The target is an HPt domain-containing protein from Paracoccaceae. The site is almost entirely helical, combining many acidic side chains with hydrophobic patches and a few basic residues, and the binder is an antibody Fv.

Target sequence: MTMVFEFRPSERIVIDTATLGDLFTRLGDRGAEDFVMETVEAISDTLAEVDGLLRKDRMDEIAPRAQRVSKLSAAIGLTSLARVSRDMGIAARRGDLVAYRAVWERLVRIGDRSLAQVWEVPGLSV

Starting design: VH: QVQLVQSGAEVKKPGASVKVSCKASGYTSTIGPVNWMRQAPGQGLEWMGWIRPSDGVTTYADKFQGRVTFTLDTSISTAYMELSRLRSDDTAVYYCARRYVNYFVRSKEYWGQGTLVTVSS VL: DVVMTQSPLSLPVTLGQPASISCRSSQSLLQLDVLNLLHWYLQKPGQSPQLLIYLASNRASGVPDRFSGSGSGTDFTLKISRVEAEDVGVYYCMQRVQRPYTFGQGTKLEIK

Predicted starting complex, target first:
């Protein structure tokens, strides 16, 4: 546990508050909160699947999951995570293991901060 | 692994209150809200609300608003549900449930074993 | 409130045969063309409910491959490709699009 990869705050995470604001307009306060909550859980679970596929050398199955993380992240304004997840999918599709691992390390750092910070945006802490 | 252990069965009279505890053991991270459900004998499941551990925010189904209170004691990893002004139709098994999510562990949802609350004159 | 309607309510199945359970919602569970906020649970006799399928089609951790979920919007299906004795119990669908979150009436699966 204590030796697991620790996320460093040196990378700035940008959350698209306009996208989040649109969620509240379209779904209402309760609906947006529920959607963000379910989306964060889906992102986290999909990332766990990707980690498992990496350990089993199942790279052909990673690209669609990376695309799923990218789409889910964008839907709740996590633009940094969405971008890195797209890069992950590209690397996985090419079979470029070196690029893939570098992108995975960035994704893990950005992912933890992004998922933690989405709850700190005003309006989600009702 | 993770277990949610609830307090024991209770028999109450109409008008009383009951407080059910839900203690997490083996818990290593906090990710999602603690949900409370109930199930009347021979009936289906009914959602009562949730409490989010990160900030203590609660939401209650309108049916229970004003009679139910969710609280947390994070020092002992325990959530509580208190239901007041009990009626005979509050007789049910009460469950807590929580999904644990971590980047490197597949999500899993855990339910307590249930707490039977019987309300009778 | 969102009404969740399951069919059938009672499902006797011969061991080893497939089973299918339908769940229909009174409004779309597909949010923003991204997620169907629909989950499936199994409550085995004498046990607490357990999550089987989340977000319409994703198997929860530890759930066998013979379980699958499909559907979108208002119509959802849970399938068991080959029913085993341990699959006996009551199956519930649940929506989380709108509070209060609501469950279907349950489908009791039993071996005939």
């Amino acid at each position: 546990m204590t030796m697991v990869f620790e996320f460093r705050p040196s990378e700035r995470i940008v959350i698209d508050t306009a996208t989040l604001g649109d969620l509240f307009t379209r779904l209402g306060d309760r609906g947006a909160e529920d959607f963000v909550m379910e989306t964060v859980e889906a992102i986290s679970d999909t990332l766990a699947e990707v980690d498992g596929l990496l350990r089993k050398d199942r790279m052909d199955e990673i690209a669609p999951r990376a695309q799923r993380v990218s789409k889910l992240s964008a839907a709740i304004g996590l633009t940094s995570l969405a971008r890195v997840s797209r890069d992950m999918g590209i690397a996985a599709r090419r079979g470029d293991l070196v690029a893939y691992r570098a992108v995975w390390e960035r994704l893990v750092r950005i992912g933890d901060r992004s998922l933690a910070q989405v709850w700190e945006v005003p309006g989600l802490s009702v | 692994q993770v277990q949610l252990v609830q307090s024991g069965a209770e028999v109450k009279k109409p008008g009383a209150s009951v407080k059910v505890s839900c203690k997490a053991s083996g818990y290593t991270s906090t990710i999602g809200p603690v949900n409370w459900m109930r199930q009347a004998p021979g009936q289906g499941l009914e959602w009562m609300g949730w409490i989010r551990p990160s900030d203590g925010v609660t939401t209650y189904a309108d049916k229970f608003q004003g009679r139910v209170t969710f609280t947390l004691d994070t020092s002992i990893s325990t959530a509580y549900m208190e239901l007041s002004r009990l009626r005979s139709d509050d007789t049910a098994v009460y469950y807590c449930a929580r999904r644990y999510v971590n980047y490197f562990v597949r999500s899993k949802e855990y339910w307590g074993q249930g707490t039977l609350v019987t309300v009778s004159s | 409130d969102v009404v969740m309607t399951q069919s059938p309510l009672s499902l006797p199945v011969t061991l080893g045969q497939p089973a299918s359970i339908s769940c229909r919602s009174s409004q779309s569970l597909l949010q923003l063309d991204v997620l169907n906020l629909l989950h499936w649970y199994l409550q085995k006799p004498g046990q607490s409910p357990q999550l089987l399928i989340y977000l319409a089609s994703n198997r929860a951790s530890g759930v066998p491959d013979r379980f699958s979920g499909s559907g979108s919007g208002t119509d959802f299906t849970l399938k068991i490709s080959r029913v085993e004795a341990e699959d006996v119990g009551v199956y519930y669908c649940m929506q989380r699009v709108q509070r209060p979150y609501t469950f279907g009436q349950g489908t009791k699966l039993e071996i005939k």

Numbering is sequential along each chain, and binder residues are labelled heavy or light. Every structure and change in binding described here is computed, and none is measured. Each trial is compared with the baseline, the best design up to that point.

## Trial 1: heavy T59W

Heavy T59, in CDR-H2, only grazes target R30. Tryptophan here is predicted to weaken binding greatly, and the complex cannot be modelled reliably. The indole may be too large for this edge of the interface.

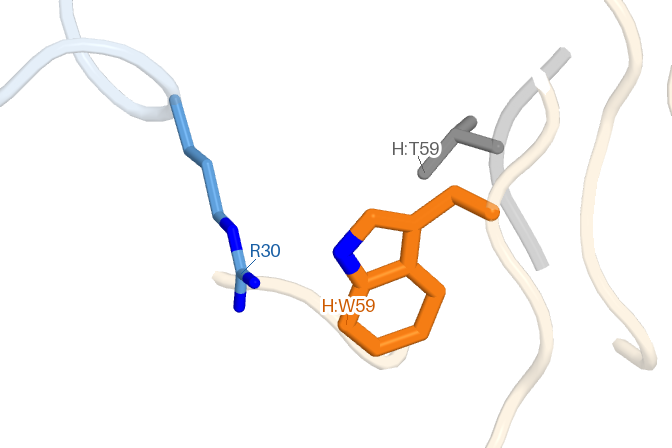
Heavy T59W beside target R30, with the old side chain gray, the new one orange and the target blue. The close-ups each come from a single predicted structure, whose polar contacts are dashed; the text counts only contacts that most of the models share.

## Trial 2: heavy R106P/light L35F

Heavy R106 in CDR-H3 lies against target A48 and E49, while light L35 in CDR-L1 nestles among target F35, E38, T39 and L72. The variant ranks far worse and has no dependable pose. A rigid ring may crowd the leucine's niche, or proline may distort CDR-H3.

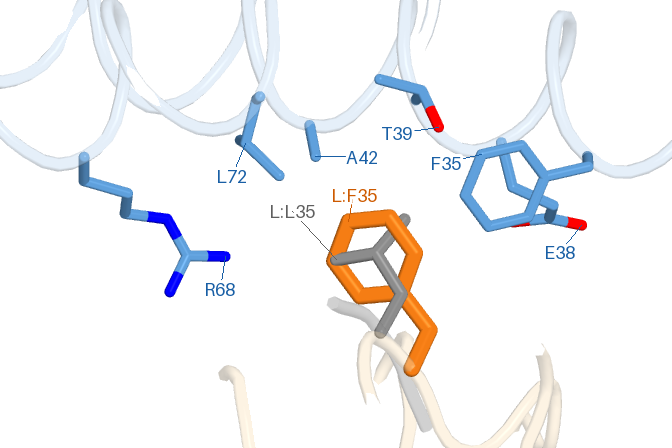
Light L35F among target F35, E38, T39 and L72.

## Trial 3: light V34I/L35F

Both edits enlarge CDR-L1 residues that touch target F35. The pair is expected to hurt badly, and its placement is uncertain. Light L35F is shared with the previous trial, which suggests a tight space, although it is never tested alone.

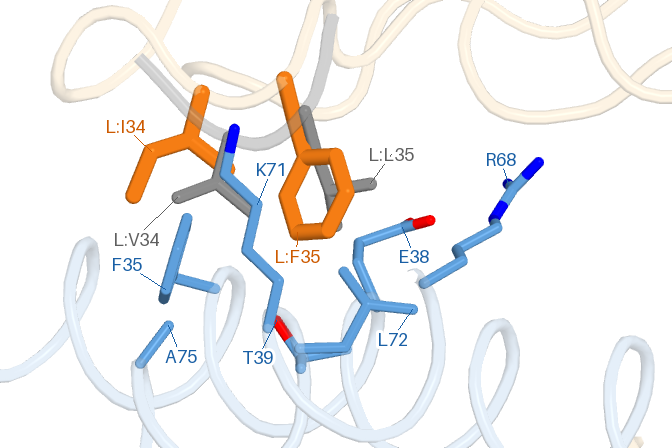
Light V34I/L35F near target F35, T39, L72 and A75.

## Trial 4: light Y54F/R99K

Light Y54, a framework residue, hydrogen-bonds to target D45, and light R99 in CDR-L3 forms salt bridges with target E33 and D34. These conservative edits are far inferior by the score, with no trustworthy structure. Phenylalanine lacks the bonding hydroxyl, and lysine spans neighbouring carboxylates less readily than arginine, so either could be responsible.

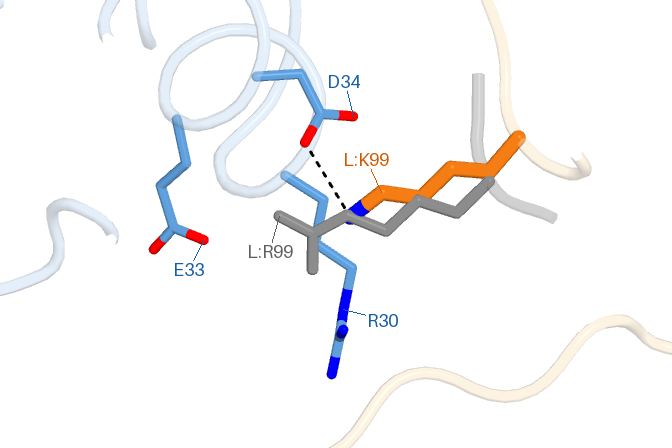
Light R99K with target R30, E33 and D34.

## Trial 5: heavy F104M

Heavy F104 in CDR-H3 rests on target W104 and V108. Methionine ranks about the same, and the baseline stands. The new side chain only brushes target D51 and R55, while heavy Y103 trades target L115 for V108. That rearrangement may compensate for the missing ring.

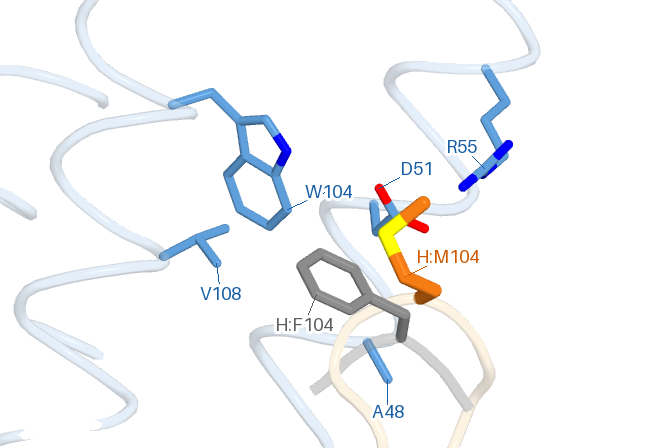
Heavy F104M with target D51, R55, W104 and V108.

## Trial 6: heavy F104I/light R99G

These edits replace the ring on target W104 and V108 and the arginine paired with target E33 and D34. Binding is predicted to weaken sharply, and no reliable pose emerges. Losing the salt bridges is a plausible cause, though the branched isoleucine may also fit poorly.

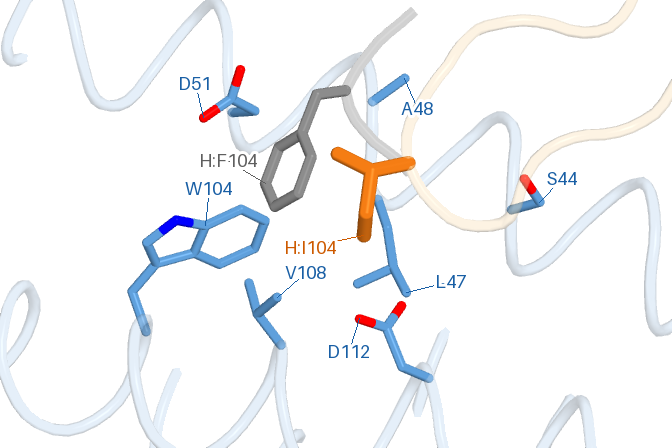
Heavy F104I near target L47, W104 and V108.

## Trial 7: heavy V105I/light L37Y

Heavy V105 in CDR-H3 scarcely reaches target A48, and light L37 in CDR-L1 leans on target E38. Together the edits rank far worse. The model is too uncertain to show why, but either larger side chain could crowd the interface.

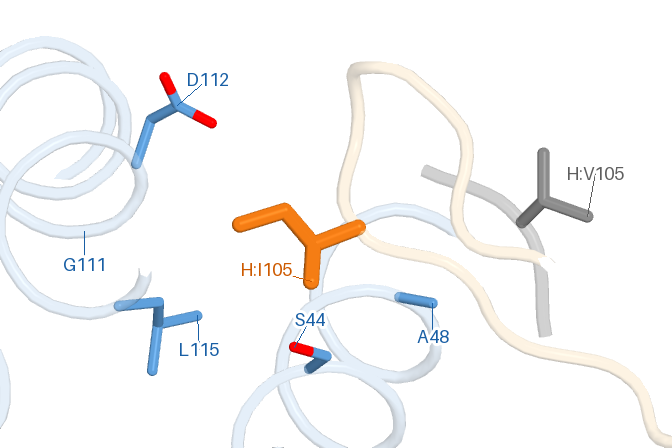
Heavy V105I, laid onto the baseline's pose, near target S44, A48 and D112.

## Trial 8: heavy R106K/light N58D

Heavy R106 contacts target A48 and E49 without a salt bridge, and light N58 in CDR-L2 just reaches target R68. The pair is predicted to strengthen binding and becomes the baseline. Heavy K106 now lies along target D45 and forms a salt bridge with E49, while light D58 forms one with target R68. Elsewhere, light V34 gains target L72 and heavy Y103 loses target D112. Better charge pairing probably explains the gain, though this trial cannot divide the credit.

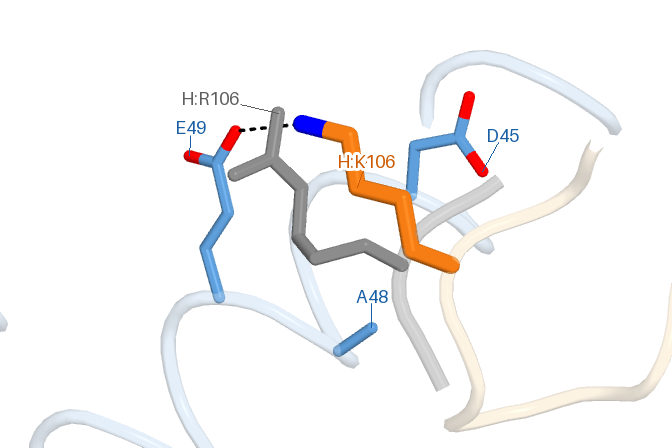
Heavy R106K with target D45, A48 and E49.

## Trial 9: heavy Y103P

In the baseline, heavy Y103 of CDR-H3 hydrogen-bonds to the backbone of target L115 and touches L115 and A116. Proline ranks better and is carried forward. It keeps the target L115 contact without the hydrogen bond. Heavy F104 gains target L107 and light L32 gains target R26, while light V34 loses target L72. Proline may hold the loop in a shape that seats the neighbouring phenylalanine more fully.

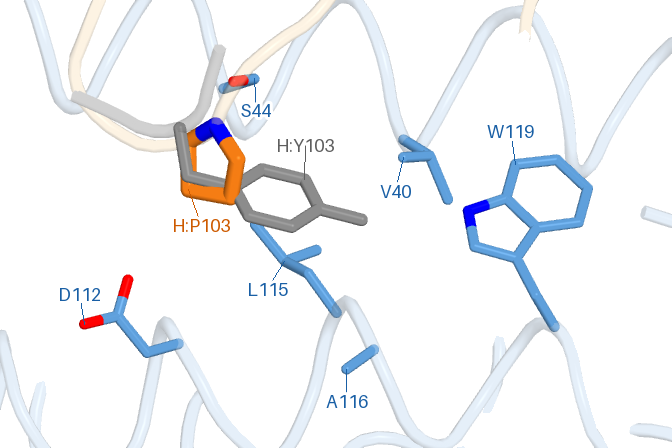
Heavy Y103P near target D112, L115 and A116.

## Trial 10: light L32W/V34Y

In CDR-L1, light L32 touches target L23, R26, L27 and F35, and light V34 touches target F35 and A75. The aromatic pair is predicted to bind worse. Light W32 adds target D22 and A75 but loses L27, while light Y34 exchanges target F35 for K71. The rings seem to spill from the hydrophobic patch toward its charged rim.

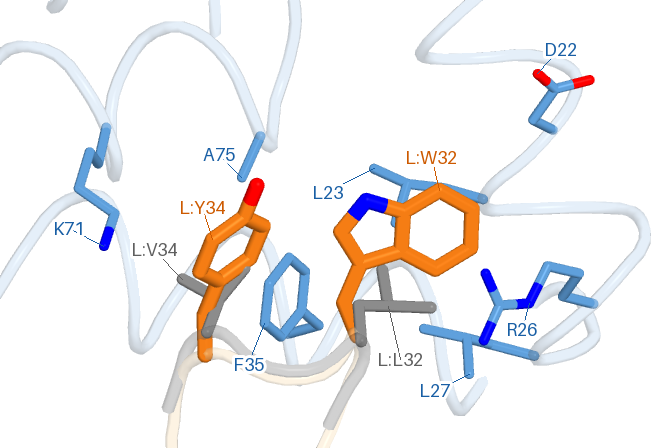
Light L32W/V34Y with target L23, L27, F35, K71 and A75.

## Trial 11: heavy I31P/G32N

In CDR-H1, heavy I31 sits against target W119, and heavy G32 has no lasting contact. The variant is superior by the score, so both edits join the baseline. Heavy P31 stays on target W119, and heavy N32 skims target M37. Heavy R52 loses a hydrogen bond to the target S125 backbone, and light L32 leaves target R26. These contacts do not explain the gain, which might come from a stiffer loop.

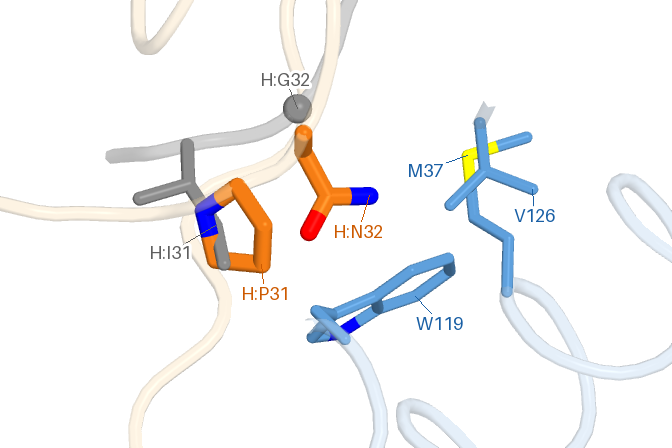
Heavy I31P/G32N with target M37, W119 and V126.

## Trial 12: heavy P33Y/light Q31W

Heavy P33 in CDR-H1 meets target M37, and light Q31 in CDR-L1 meets target F35. The replacements are expected to hurt severely, and the pose is unresolved. One or both rings may be too bulky for surfaces already in contact.

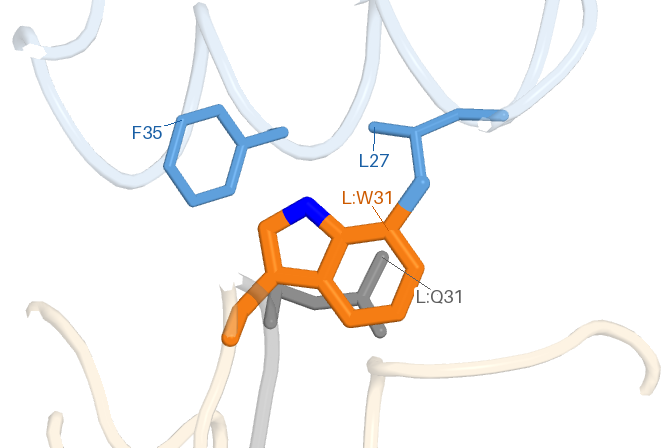
Light Q31W beside target L27 and F35.

## Trial 13: heavy N32T/R99E

Heavy N32 is in marginal contact with target M37, while heavy R99 in CDR-H3 forms a salt bridge with target E41. This variant ranks worse. Heavy T32 finds no steady partner, and heavy E99 stays against target E41, putting like charges together. That repulsion is the likelier cause, although the edits are not separated.

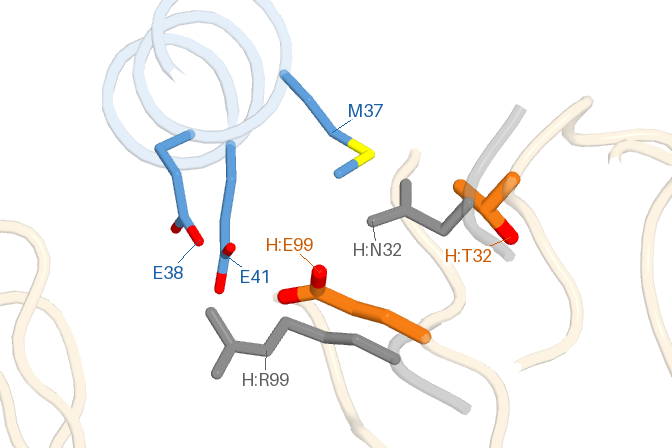
Heavy N32T/R99E with target M37, E38 and E41.

## Trial 14: heavy F104P/light L37Y

Heavy F104 now contacts target L47, W104, L107 and V108, and light L37 remains on target E38. The edited design is predicted to bind far worse and cannot be placed with confidence. Proline probably covers less of the hydrophobic patch, and the tyrosine, shared with trial 7, is also suspect.

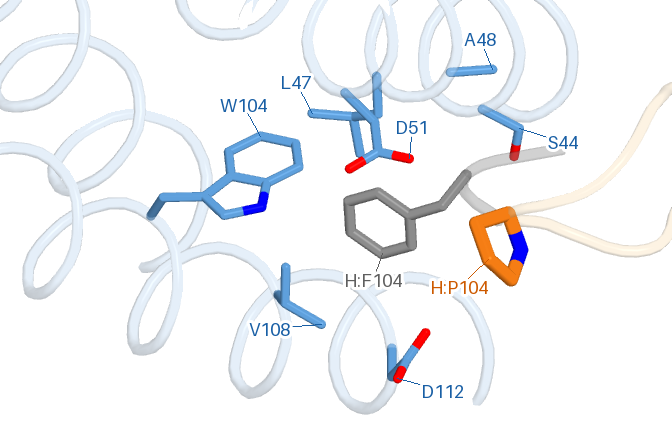
Heavy F104P, laid onto the baseline's pose, near target L47, W104 and V108.

## Trial 15: heavy N102H/light L37Y

Heavy N102 in CDR-H3 lightly touches target S44, and light L37 abuts target E38. By the score, the pair is far inferior. Heavy H102 keeps the same faint contact, while light Y37 touches target F35 and E38 and hydrogen-bonds to the F35 backbone. However, light H39 loses its hydrogen bond to target E38, light L32 loses target L23, and light L35 loses target F35. Tyrosine appears to displace its neighbours, which would fit all three trials containing it, though none isolates it.

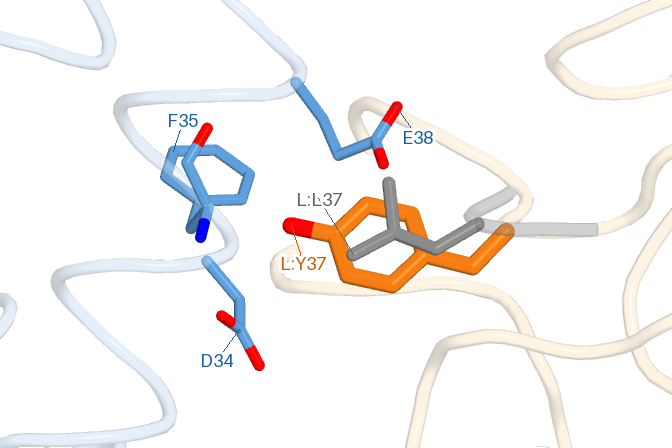
Light L37Y with target D34, F35 and E38.

## Trial 16: light D58N/Y101R

Light D58 pairs with target R68, and light Y101 in CDR-L3 rests on and hydrogen-bonds to target D34. The edits are predicted to weaken binding. Both interactions disappear, and light R101 only grazes target M37 and E38. A new salt bridge from heavy R99 to target D45 and a hydrogen bond from the light D33 backbone to target K71 apparently do not compensate.

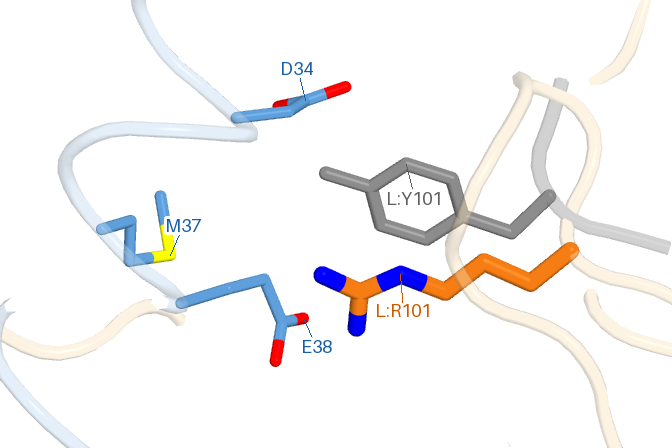
Light Y101R with target D34, M37 and E38.

## Trial 17: light R96Y

Light R96 in CDR-L3 forms a salt bridge with target E38. With tyrosine here, the design ranks worse. The ring lies against target D34 and E38, suggesting that packing cannot replace a complementary charge on this acidic surface.

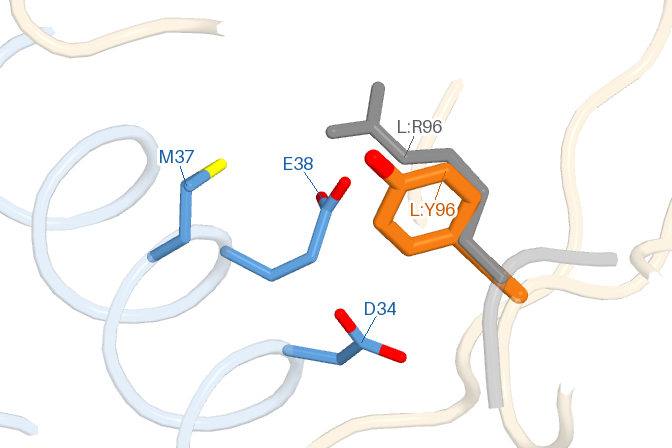
Light R96Y with target D34, M37 and E38.

## What the target wants from a binder

The best design is that of trial 11, carrying heavy I31P/G32N/Y103P/R106K and light N58D. It ranks far better than the start, and its interface is predicted with confidence.

Final design: VH: QVQLVQSGAEVKKPGASVKVSCKASGYTSTPNPVNWMRQAPGQGLEWMGWIRPSDGVTTYADKFQGRVTFTLDTSISTAYMELSRLRSDDTAVYYCARRYVNPFVKSKEYWGQGTLVTVSS VL: DVVMTQSPLSLPVTLGQPASISCRSSQSLLQLDVLNLLHWYLQKPGQSPQLLIYLASDRASGVPDRFSGSGSGTDFTLKISRVEAEDVGVYYCMQRVQRPYTFGQGTKLEIK

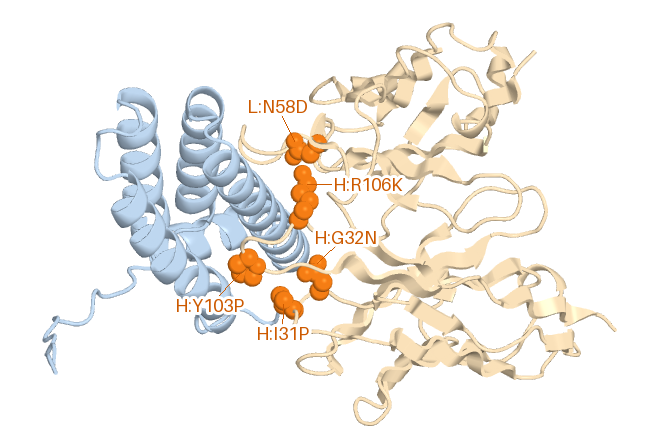
The final complex, with the target pale blue, the binder pale orange and side chains that differ from the start as orange spheres.

The predictions favor charges matched to specific partners. Heavy R52 and light R99 meet target E33, with light R99 also reaching target D34. Light R96, heavy R99 and heavy K106 pair with target E38, E41 and E49 respectively, and the acidic light D58 meets target R68. Hydrogen bonds complete this band: light Y101 to target D34, light H39 to target E38, and light Y54 and heavy S107 to target D45.

On the hydrophobic patches, the predictions favor modest aliphatic side chains at light 32, 34, 35 and 37, around target F35, and proline at heavy 103 against target L115. Heavy P31 and P33 cover target W119 and M37. Heavy F104 covers the patch around target W104, although methionine ranks similarly in the starting design.

The predictions disfavor tryptophan at heavy 59, aromatic bulk in CDR-L1, and removing or reversing paired charges. Much of this evidence comes from combined edits, so it supports these patterns more firmly than a verdict on each residue.